User: The target is an HTH araC/xylS-type domain-containing protein from a species of Alteromonas.

Target sequence: MARPKRFNTAQDFELQLSRIIEGLIDYHSRLPELERKDIQVAQIAEKLGVSINTLRRWCQEFSGVSAREFLAIYRVEKAKLLLKSGFKSSDVAHQLAFTEHKTFSALFKRHAHKTPSNFANYLFSAETSFLLSTRNYKAIKCLE

Starting minibinder: SKERQEDGLKLAKRFSEGLFFPYLRLLKKLKKGEKLTKEEKEELKKIFKELNKFARKHFGEEIQ

The two are predicted to dock like this:
């Protein structure tokens, strides 16, 4: 049995983690509704061939956030794009492999500080970037 | 609209395949106050170019 290799850079690790998450999203979102399961950190560790504890250590070493938080950020940022693109909240939850809309809504609200519906409606009332907040853009602009 | 949804799906797929990971990494560096290298600044500008294309087409604004 081959042991998994250590990653050489944070970029290598984060790319591999993102590819695994996208694959899990794709796989689970295509399952029949009765067979669908929420994505768990344990599944990410399994795809990497390591224990959850090793995954935790690698996330801390290479990304600075837990695997759970990385997964959450990944899904919420993708959700923001889909909501701004005009997809209904239920469709977004389904596309991102959530088994329950309540779970998606709670996660989204925790990270985006708005419900999915409120975030989508923000398009009509504000001149805000849907992927980057004005705050983030100003911070980036200051680096010029 | 259907055109906005189609454009959004293509951008989301492109984002997942190559843009999201550099974007997330660079945002984390900026939040920590770290300076970006010349290459990192160029990568971020490419990401903004893609986002601004979508924003101009569907909302009439740019991410400045």
């Amino acid at each position: 049995m081959a042991r998994p290799k250590r990653f050489n850079t944070a970029q290598d690790f984060e790319l591999q983690l993102s590819r695994i998450i996208e694959g899990l999203i794709d796989y689970h979102s295509r399952l029949p509704e009765l067979e669908r399961k929420d994505i768990q950190v344990a599944q990410i560790a399994e795809k990497l061939g390591v224990s959850i504890n090793t995954l935790r250590r690698w996330c801390q070493e290479f990304s600075g956030v837990s695997a759970r938080e990385f997964l959450a950020i990944y899904r919420v940022e993708k959700a923001k794009l889909l909501l701004k693109s005009g997809f209904k909240s239920s469709d977004v939850a389904h596309q991102l492999a959530f088994t329950e809309h309540k779970t998606f809504s709670a996660l989204f609200k925790r990270h985006a500080h708005k419900t999915p519906s409120n975030f989508a409606n923000y398009l009509f009332s504000a001149e805000t970037s849907f992927l980057l907040s004005t705050r983030n853009y100003k911070a980036i602009k200051c680096l010029e | 609209s259907k055109e906005r949804q189609e454009d959004g799906l293509k951008l989301a797929k492109r984002f997942s395949e190559g843009l999201f990971f550099p974007y997330l990494r660079l945002l984390k560096k900026l939040k920590k106050g770290e300076k970006l290298t010349k290459e990192e600044k160029e990568e971020l500008k490419k990401i903004f170019k893609e986002l601004n294309k979508f924003a101009r087409k569907h909302f009439g604004e740019e991410i400045q």

Reply: Every structure and every effect on binding here is a computational prediction, not a measurement.

User: Is binding predicted to be enhanced by L30V, E43Q, F48Y and F59Y together?

Reply: Yes, enhanced, and this becomes the working design. In the binder's second helix, Tyr59 hydrogen-bonds to the backbone of target Lys84, which phenylalanine only brushed, and reaches target Phe124. Tyr48 keeps target Tyr137 but loses Leu132 and Ile140. Val30 still meets target Ile140, and Gln43 stays clear. No edit can be credited alone.

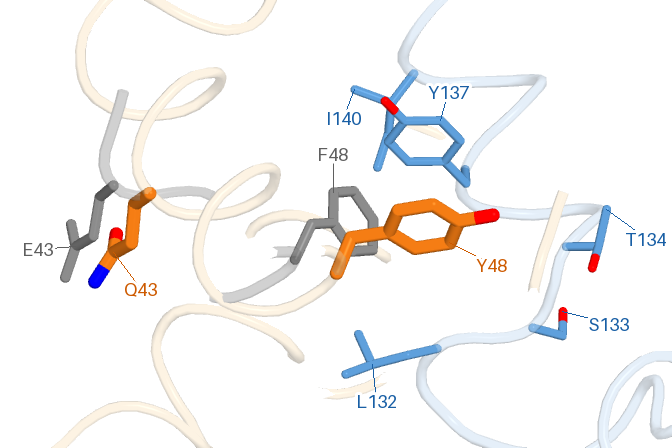
F48Y and E43Q with target Leu132, Tyr137 and Ile140; old side chains are gray, new ones orange and target residues blue. The close-ups each come from a single predicted structure, whose polar contacts are dashed; the text counts only contacts that most of the models share.

User: How's predicted binding affected by Q5I and G8D?

Reply: Very negatively, with no reliable placement of the binder. Gln5, early in the first helix, hydrogen-bonded to the target backbone at Ser85 and Gly86. Isoleucine lacks its polar tip, and Asp8 may crowd target Leu81 and Ser85, which glycine grazed.

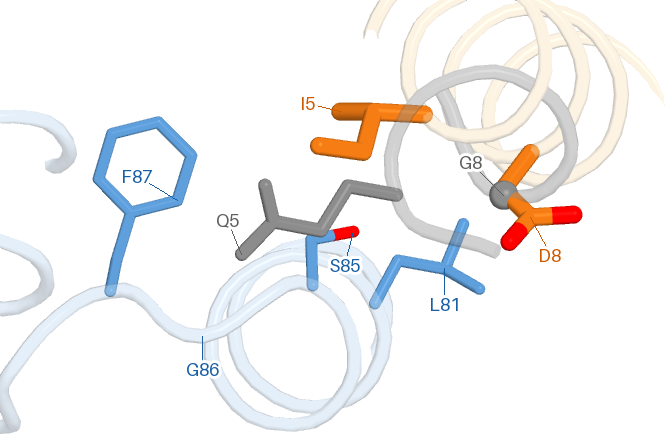
Q5I and G8D with target Leu81, Ser85, Gly86 and Phe87.

User: Assess whether F20G with Y48E is likely to gain or lose affinity.

Reply: Likely neither; predicted affinity holds, and the working design stays. Gly20 gives up target Ile73, Tyr74 and Glu77, Glu48 trades target Tyr137 for a brush with Thr134, and the binder repositions. The contacts don't explain why losing both rings costs so little.

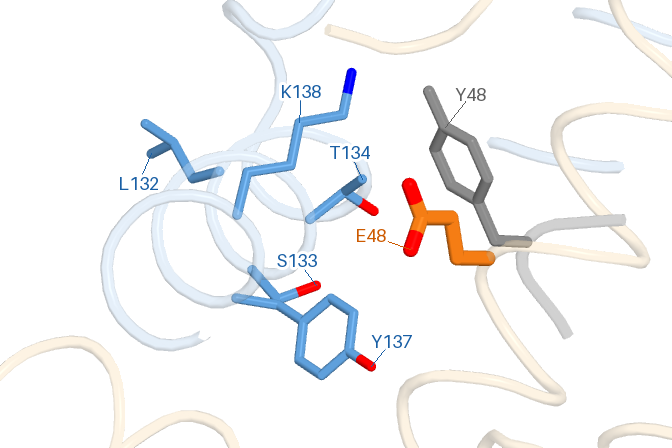
Y48E with target Leu132, Thr134 and Tyr137.

User: Do Q5R, Y23W, R25A and I63A enhance predicted binding?

Reply: No, it's diminished, and the binder's position becomes uncertain. Ala25 cannot keep arginine's salt bridge to target Glu14, and Trp23 lacks the hydroxyl tyrosine offered the backbone of target Leu131 and Leu132. Gln5's hydrogen bonding and Ile63's contact with target Phe124 are also at risk.

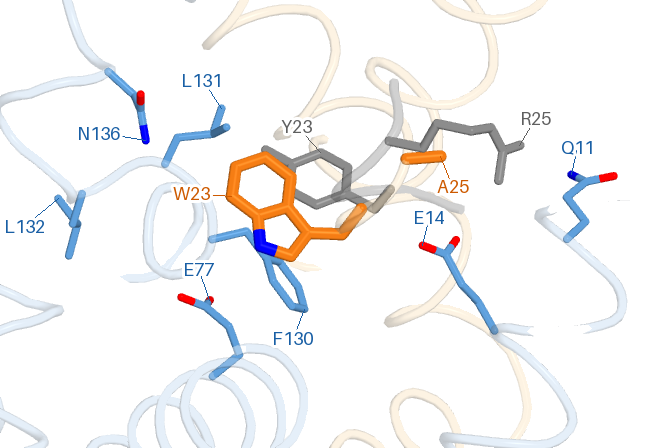
Y23W and R25A with target Glu14, Leu131 and Leu132.

User: How do Y23W, Y48Q and E62S affect predicted binding?

Reply: Negatively. The binder shifts, and Trp23 loses tyrosine's hydrogen bonds and packing with target Leu131 and Leu132. Gln48 meets target Thr134 and Tyr137, while Ser62 drops a faint contact with target Ser125. Both sets containing Y23W fare worse, suggesting tyrosine fits better there.

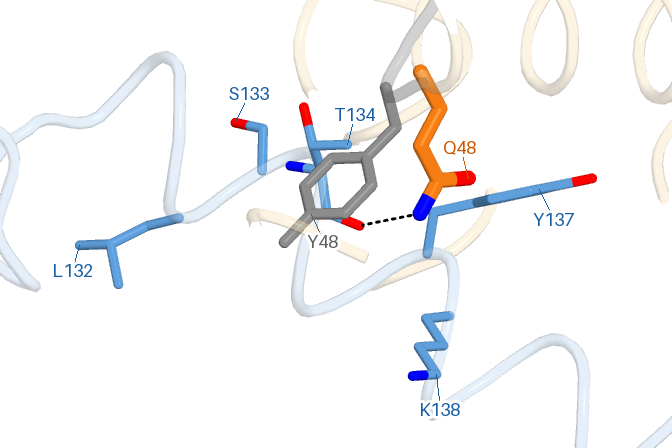
Y48Q with target Leu132, Thr134 and Tyr137.

User: Is L9S with A12W predicted to gain or lose affinity?

Reply: Likely to gain, and both edits join the working design. In the first helix, Ala12 only skimmed the target. Trp12 spreads across target Tyr74, Glu77, Lys78 and Leu81 and hydrogen-bonds to Tyr74. That broad contact plausibly outweighs Ser9 letting go of target Phe87.

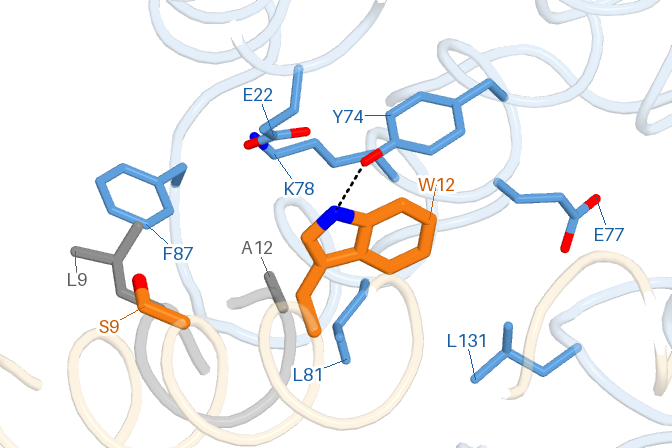
A12W and L9S with target Tyr74, Glu77, Lys78, Leu81 and Phe87.

User: Is predicted binding enhanced by Q5I, L24V, Y48H and I63Y?

Reply: No, diminished. Ile5 adds target Ser85, Val24 meets target Val65 and Ile73, and Tyr63 hydrogen-bonds to target Ser129. But His48 abandons target Leu132, Tyr137 and Ile140, where Tyr48 now sits, and binder Trp12 loses its hydrogen bond. Those losses may outweigh the additions.

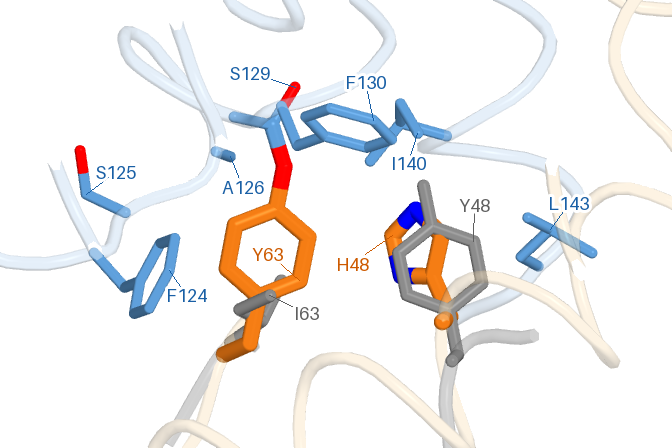
I63Y and Y48H with target Phe124, Ser129 and Ile140.

User: How's predicted binding affected by L11Y, G18N, F21T and E61Q?

Reply: Very negatively; no dependable complex emerges. Threonine is probably too small to replace Phe21 against target Glu14, Phe70 and Tyr74. The other edits could matter too: Leu11 touched target Leu81, Gly18 grazed target Leu15, and Glu61 hydrogen-bonded to the target backbone at Phe124 and Ser125.

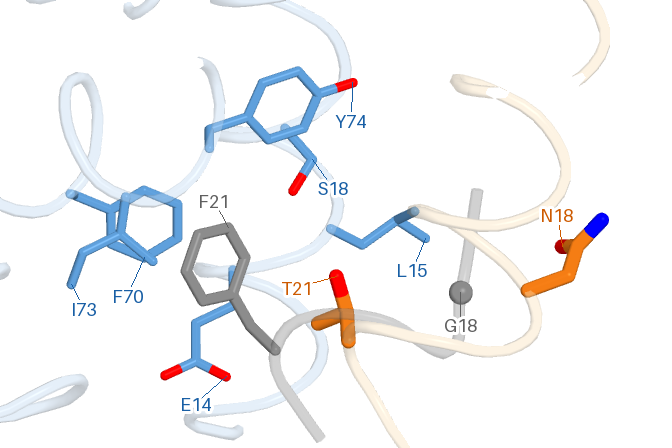
F21T and G18N, overlaid on the earlier pose, with target Glu14, Leu15, Phe70 and Tyr74.

User: Assess whether S16A with Y48F is expected to gain or lose affinity.

Reply: Likely to lose a great deal, with the binding arrangement unresolved. Each edit removes a hydroxyl. Ser16 lay against target Tyr74, and Tyr48 hydrogen-bonded to the backbone of target Tyr137. The pair doesn't reveal which edit is responsible.

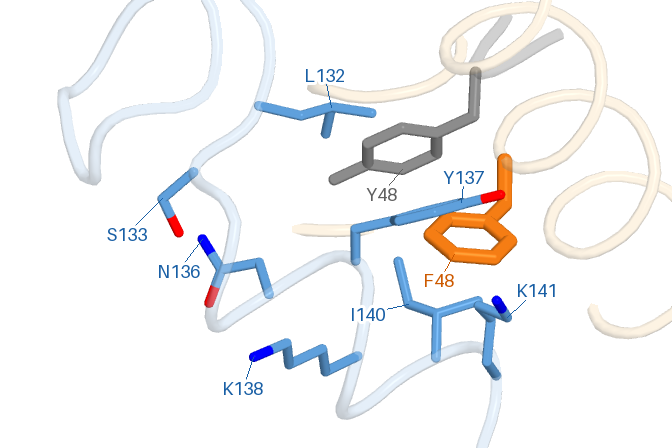
Y48F, overlaid on the earlier pose, with target Leu132, Tyr137 and Ile140.

User: Do W12A and Y59F enhance predicted binding?

Reply: No, it's greatly diminished. Ala12 keeps only target Leu81, surrendering tryptophan's wider contact and its hydrogen bond to Tyr74. Phe59 keeps target Phe124 but loses Lys84. Weakening both helices' hold at once may explain the drop, despite new hydrogen bonds from binder Gln5 and Ser16.

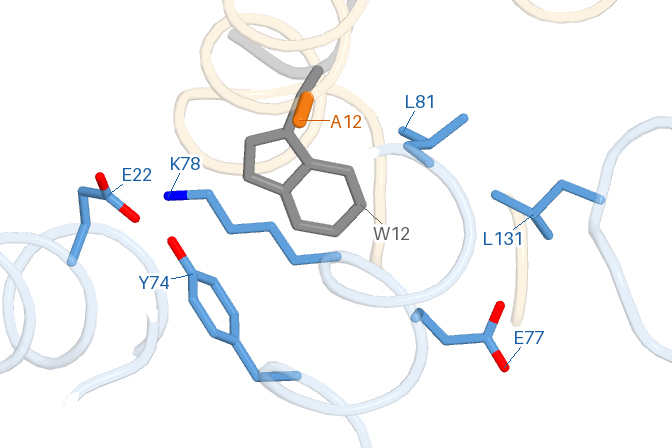
W12A with target Tyr74, Glu77, Lys78 and Leu81.

User: How do W12Y and F54V affect predicted binding?

Reply: Very negatively, leaving no trustworthy pose. Tyrosine may not reproduce Trp12's fit from target Tyr74 to Leu81. Valine shortens the side chain that met target Phe124, and its branching suits a helix less well.

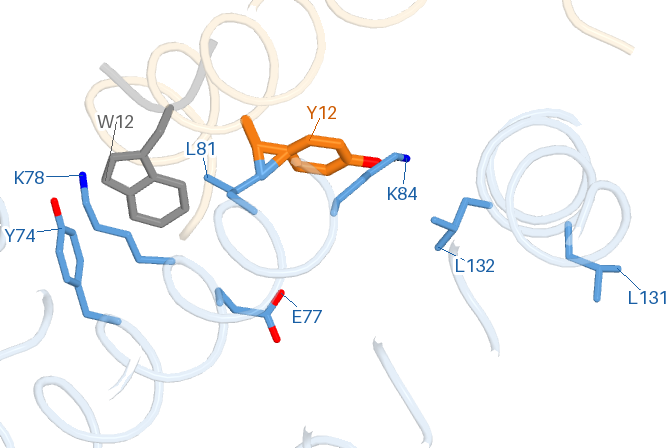
W12Y with target Tyr74, Glu77, Lys78 and Leu81.

User: Are P22A, K41Q and E62K predicted to gain or lose affinity?

Reply: Likely to lose heavily, with the binder's placement unclear. Pro22 only grazed target Gln11 and Glu14, Lys41 touched target Leu143, and Glu62 brushed target Ser125. Such modest contacts don't explain it, though replacing proline could reshape the first helix.

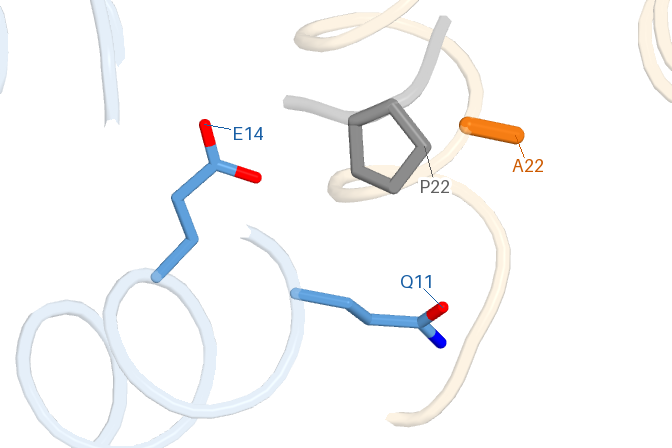
P22A with target Gln11 and Glu14.

User: Is predicted binding enhanced by Y59F and I63L?

Reply: No, sharply diminished, and no convincing complex forms. Phe59 lacks the hydroxyl for bonding to target Lys84, and Leu63 may reshape the tail's contact with target Phe124. Disturbing neighboring contacts together may be the problem.

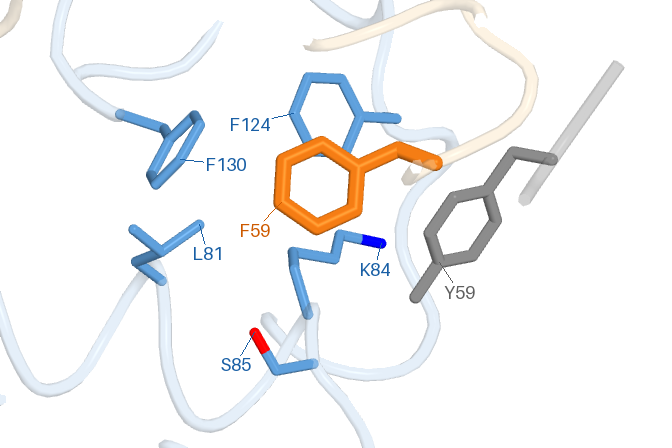
Y59F, overlaid on the earlier pose, with target Lys84 and Phe124.

User: How's predicted binding affected by W12A, F20L and Y48F?

Reply: Very positively, making this the working design. Ala12 nestles against target Lys78, Leu81 and Leu82. Leu20 keeps only Glu77 of phenylalanine's target partners, and Phe48 moves to the nonpolar target residues Ala139, Ile140 and Leu143. W12A and Y48F each appeared in much poorer variants, so their effects seem to depend on context. Smaller side chains at 12 and 20 may let the first helix settle differently.

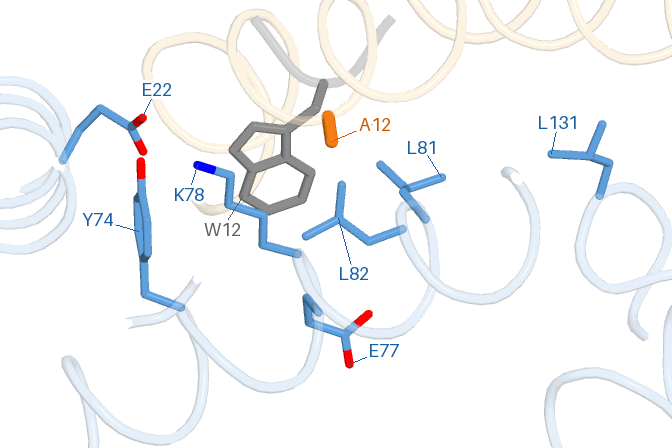
W12A with target Tyr74, Lys78, Leu81 and Leu82.

User: Assess whether K49R with Y59F is expected to gain or lose affinity.

Reply: Likely neither, so the working design stands. Binder position 49 has no lasting target contact either way. Phe59 loses the hydrogen bond to target Lys84 but keeps Phe124, and binder Phe15 picks up target Leu131. That bond appears dispensable here.

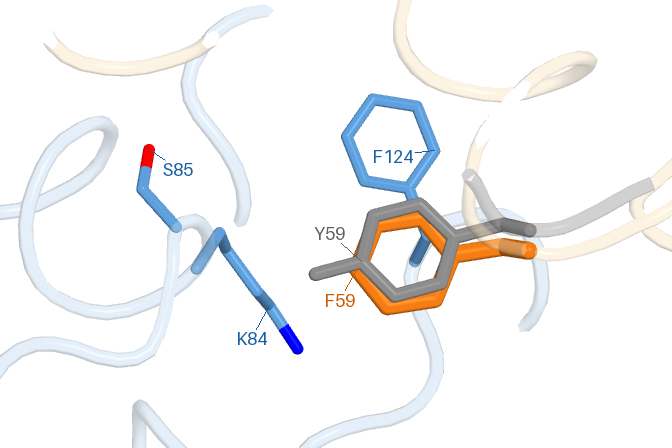
Y59F with target Lys84, Ser85 and Phe124.

User: Do F15V, L51M and Y59F enhance predicted binding?

Reply: No, it's much diminished, without a credible pose. Valine shrinks the side chain that met target Leu81, and flexible methionine replaces leucine against target Leu131. Since Y59F is tolerated alongside K49R, these nonpolar swaps are the likelier cause, alone or combined with it.

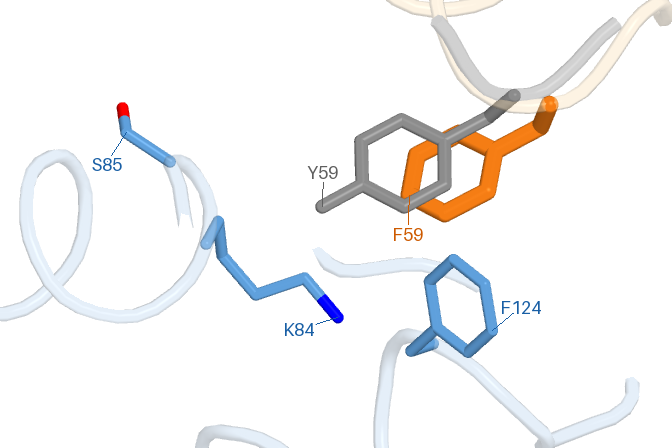
Y59F, overlaid on the earlier pose, with target Lys84, Ser85 and Phe124.

User: How do P22R and Y59F affect predicted binding?

Reply: Very negatively. Pro22 now rests against target Gln11 and Leu15, whereas Arg22 only skims Gln11. Phe59 again loses its bond to target Lys84. The binder moves, parting from target Glu22 and Leu82. Both proline replacements accompany large predicted losses, hinting that it helps shape the helix.

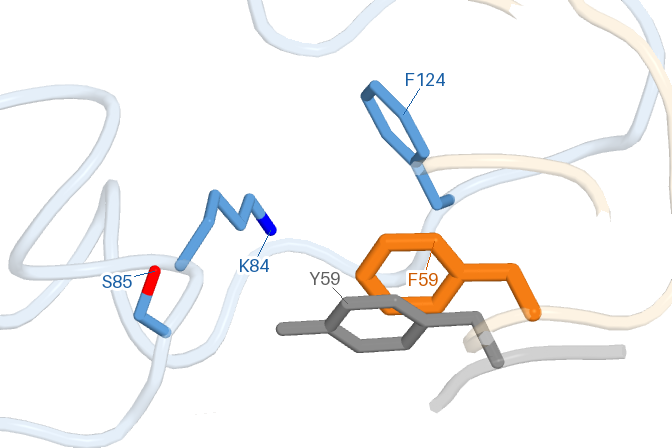
Y59F with target Lys84, Ser85 and Phe124.

User: Is F21W with L27E predicted to gain or lose affinity?

Reply: Likely to gain, and both edits are kept. Trp21 retains target Glu14, Phe70 and Ile73, while binder Leu20 takes over target Tyr74. Glu27 settles against target Asn136, which leucine only brushed. A larger ring and a polar partner for asparagine plausibly help, though neither is isolated.

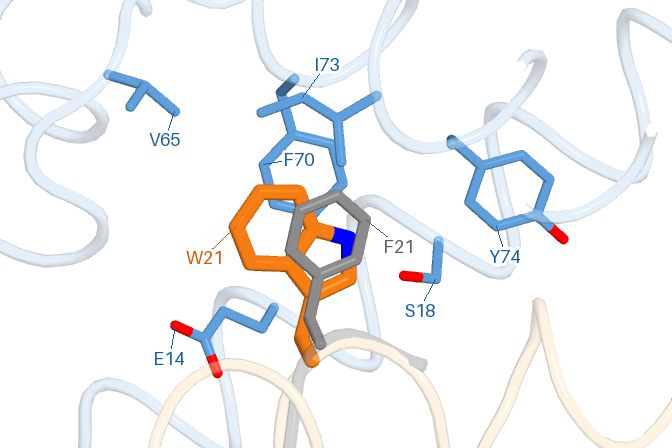
F21W with target Glu14, Phe70, Ile73 and Tyr74.

User: Which design is best overall?

Reply: This last working design, predicted to bind far better than the start, with a confidently modelled interface. It carries L9S, F20L, F21W, L27E, L30V, E43Q and F59Y, while positions 12 and 48 are back to alanine and phenylalanine.

Final sequence: SKERQEDGSKLAKRFSEGLLWPYLRLEKKVKKGEKLTKEEKEQLKKIFKELNKFARKHYGEEIQ

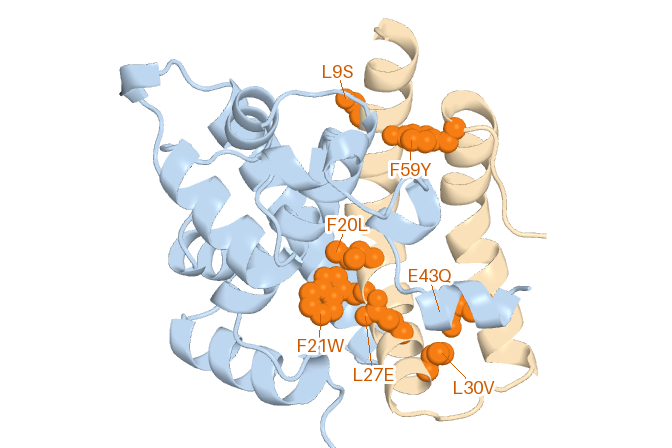
The final complex, with the target pale blue, the binder pale orange and side chains that differ from the start as orange spheres.

User: What does this target want from a binder?

Reply: The predictions favor nonpolar contact from both helices, edged by polar bonds. In the first helix, that means a large aromatic at 21 against target Phe70 and Ile73, and Phe15 against target Leu81. Small Ala12 works when combined with Leu20 and Phe48. Gln5 bonds to the backbone of target Gly86, Tyr23 to that of target Asn136, and Arg25 pairs with target Glu14.

In the second helix, they favor Phe48 against target Leu131, Ile140 and Leu143, with Leu51 and Phe54 against target Phe130. Tyr59 is the safer choice beside target Lys84, although its hydroxyl is not always needed.

They argue against replacing Pro22 or Gln5, putting tryptophan at 23, or shrinking the rings at 15, 21 and 54. All of these come from combined edits, so the favored residues are best treated as a set.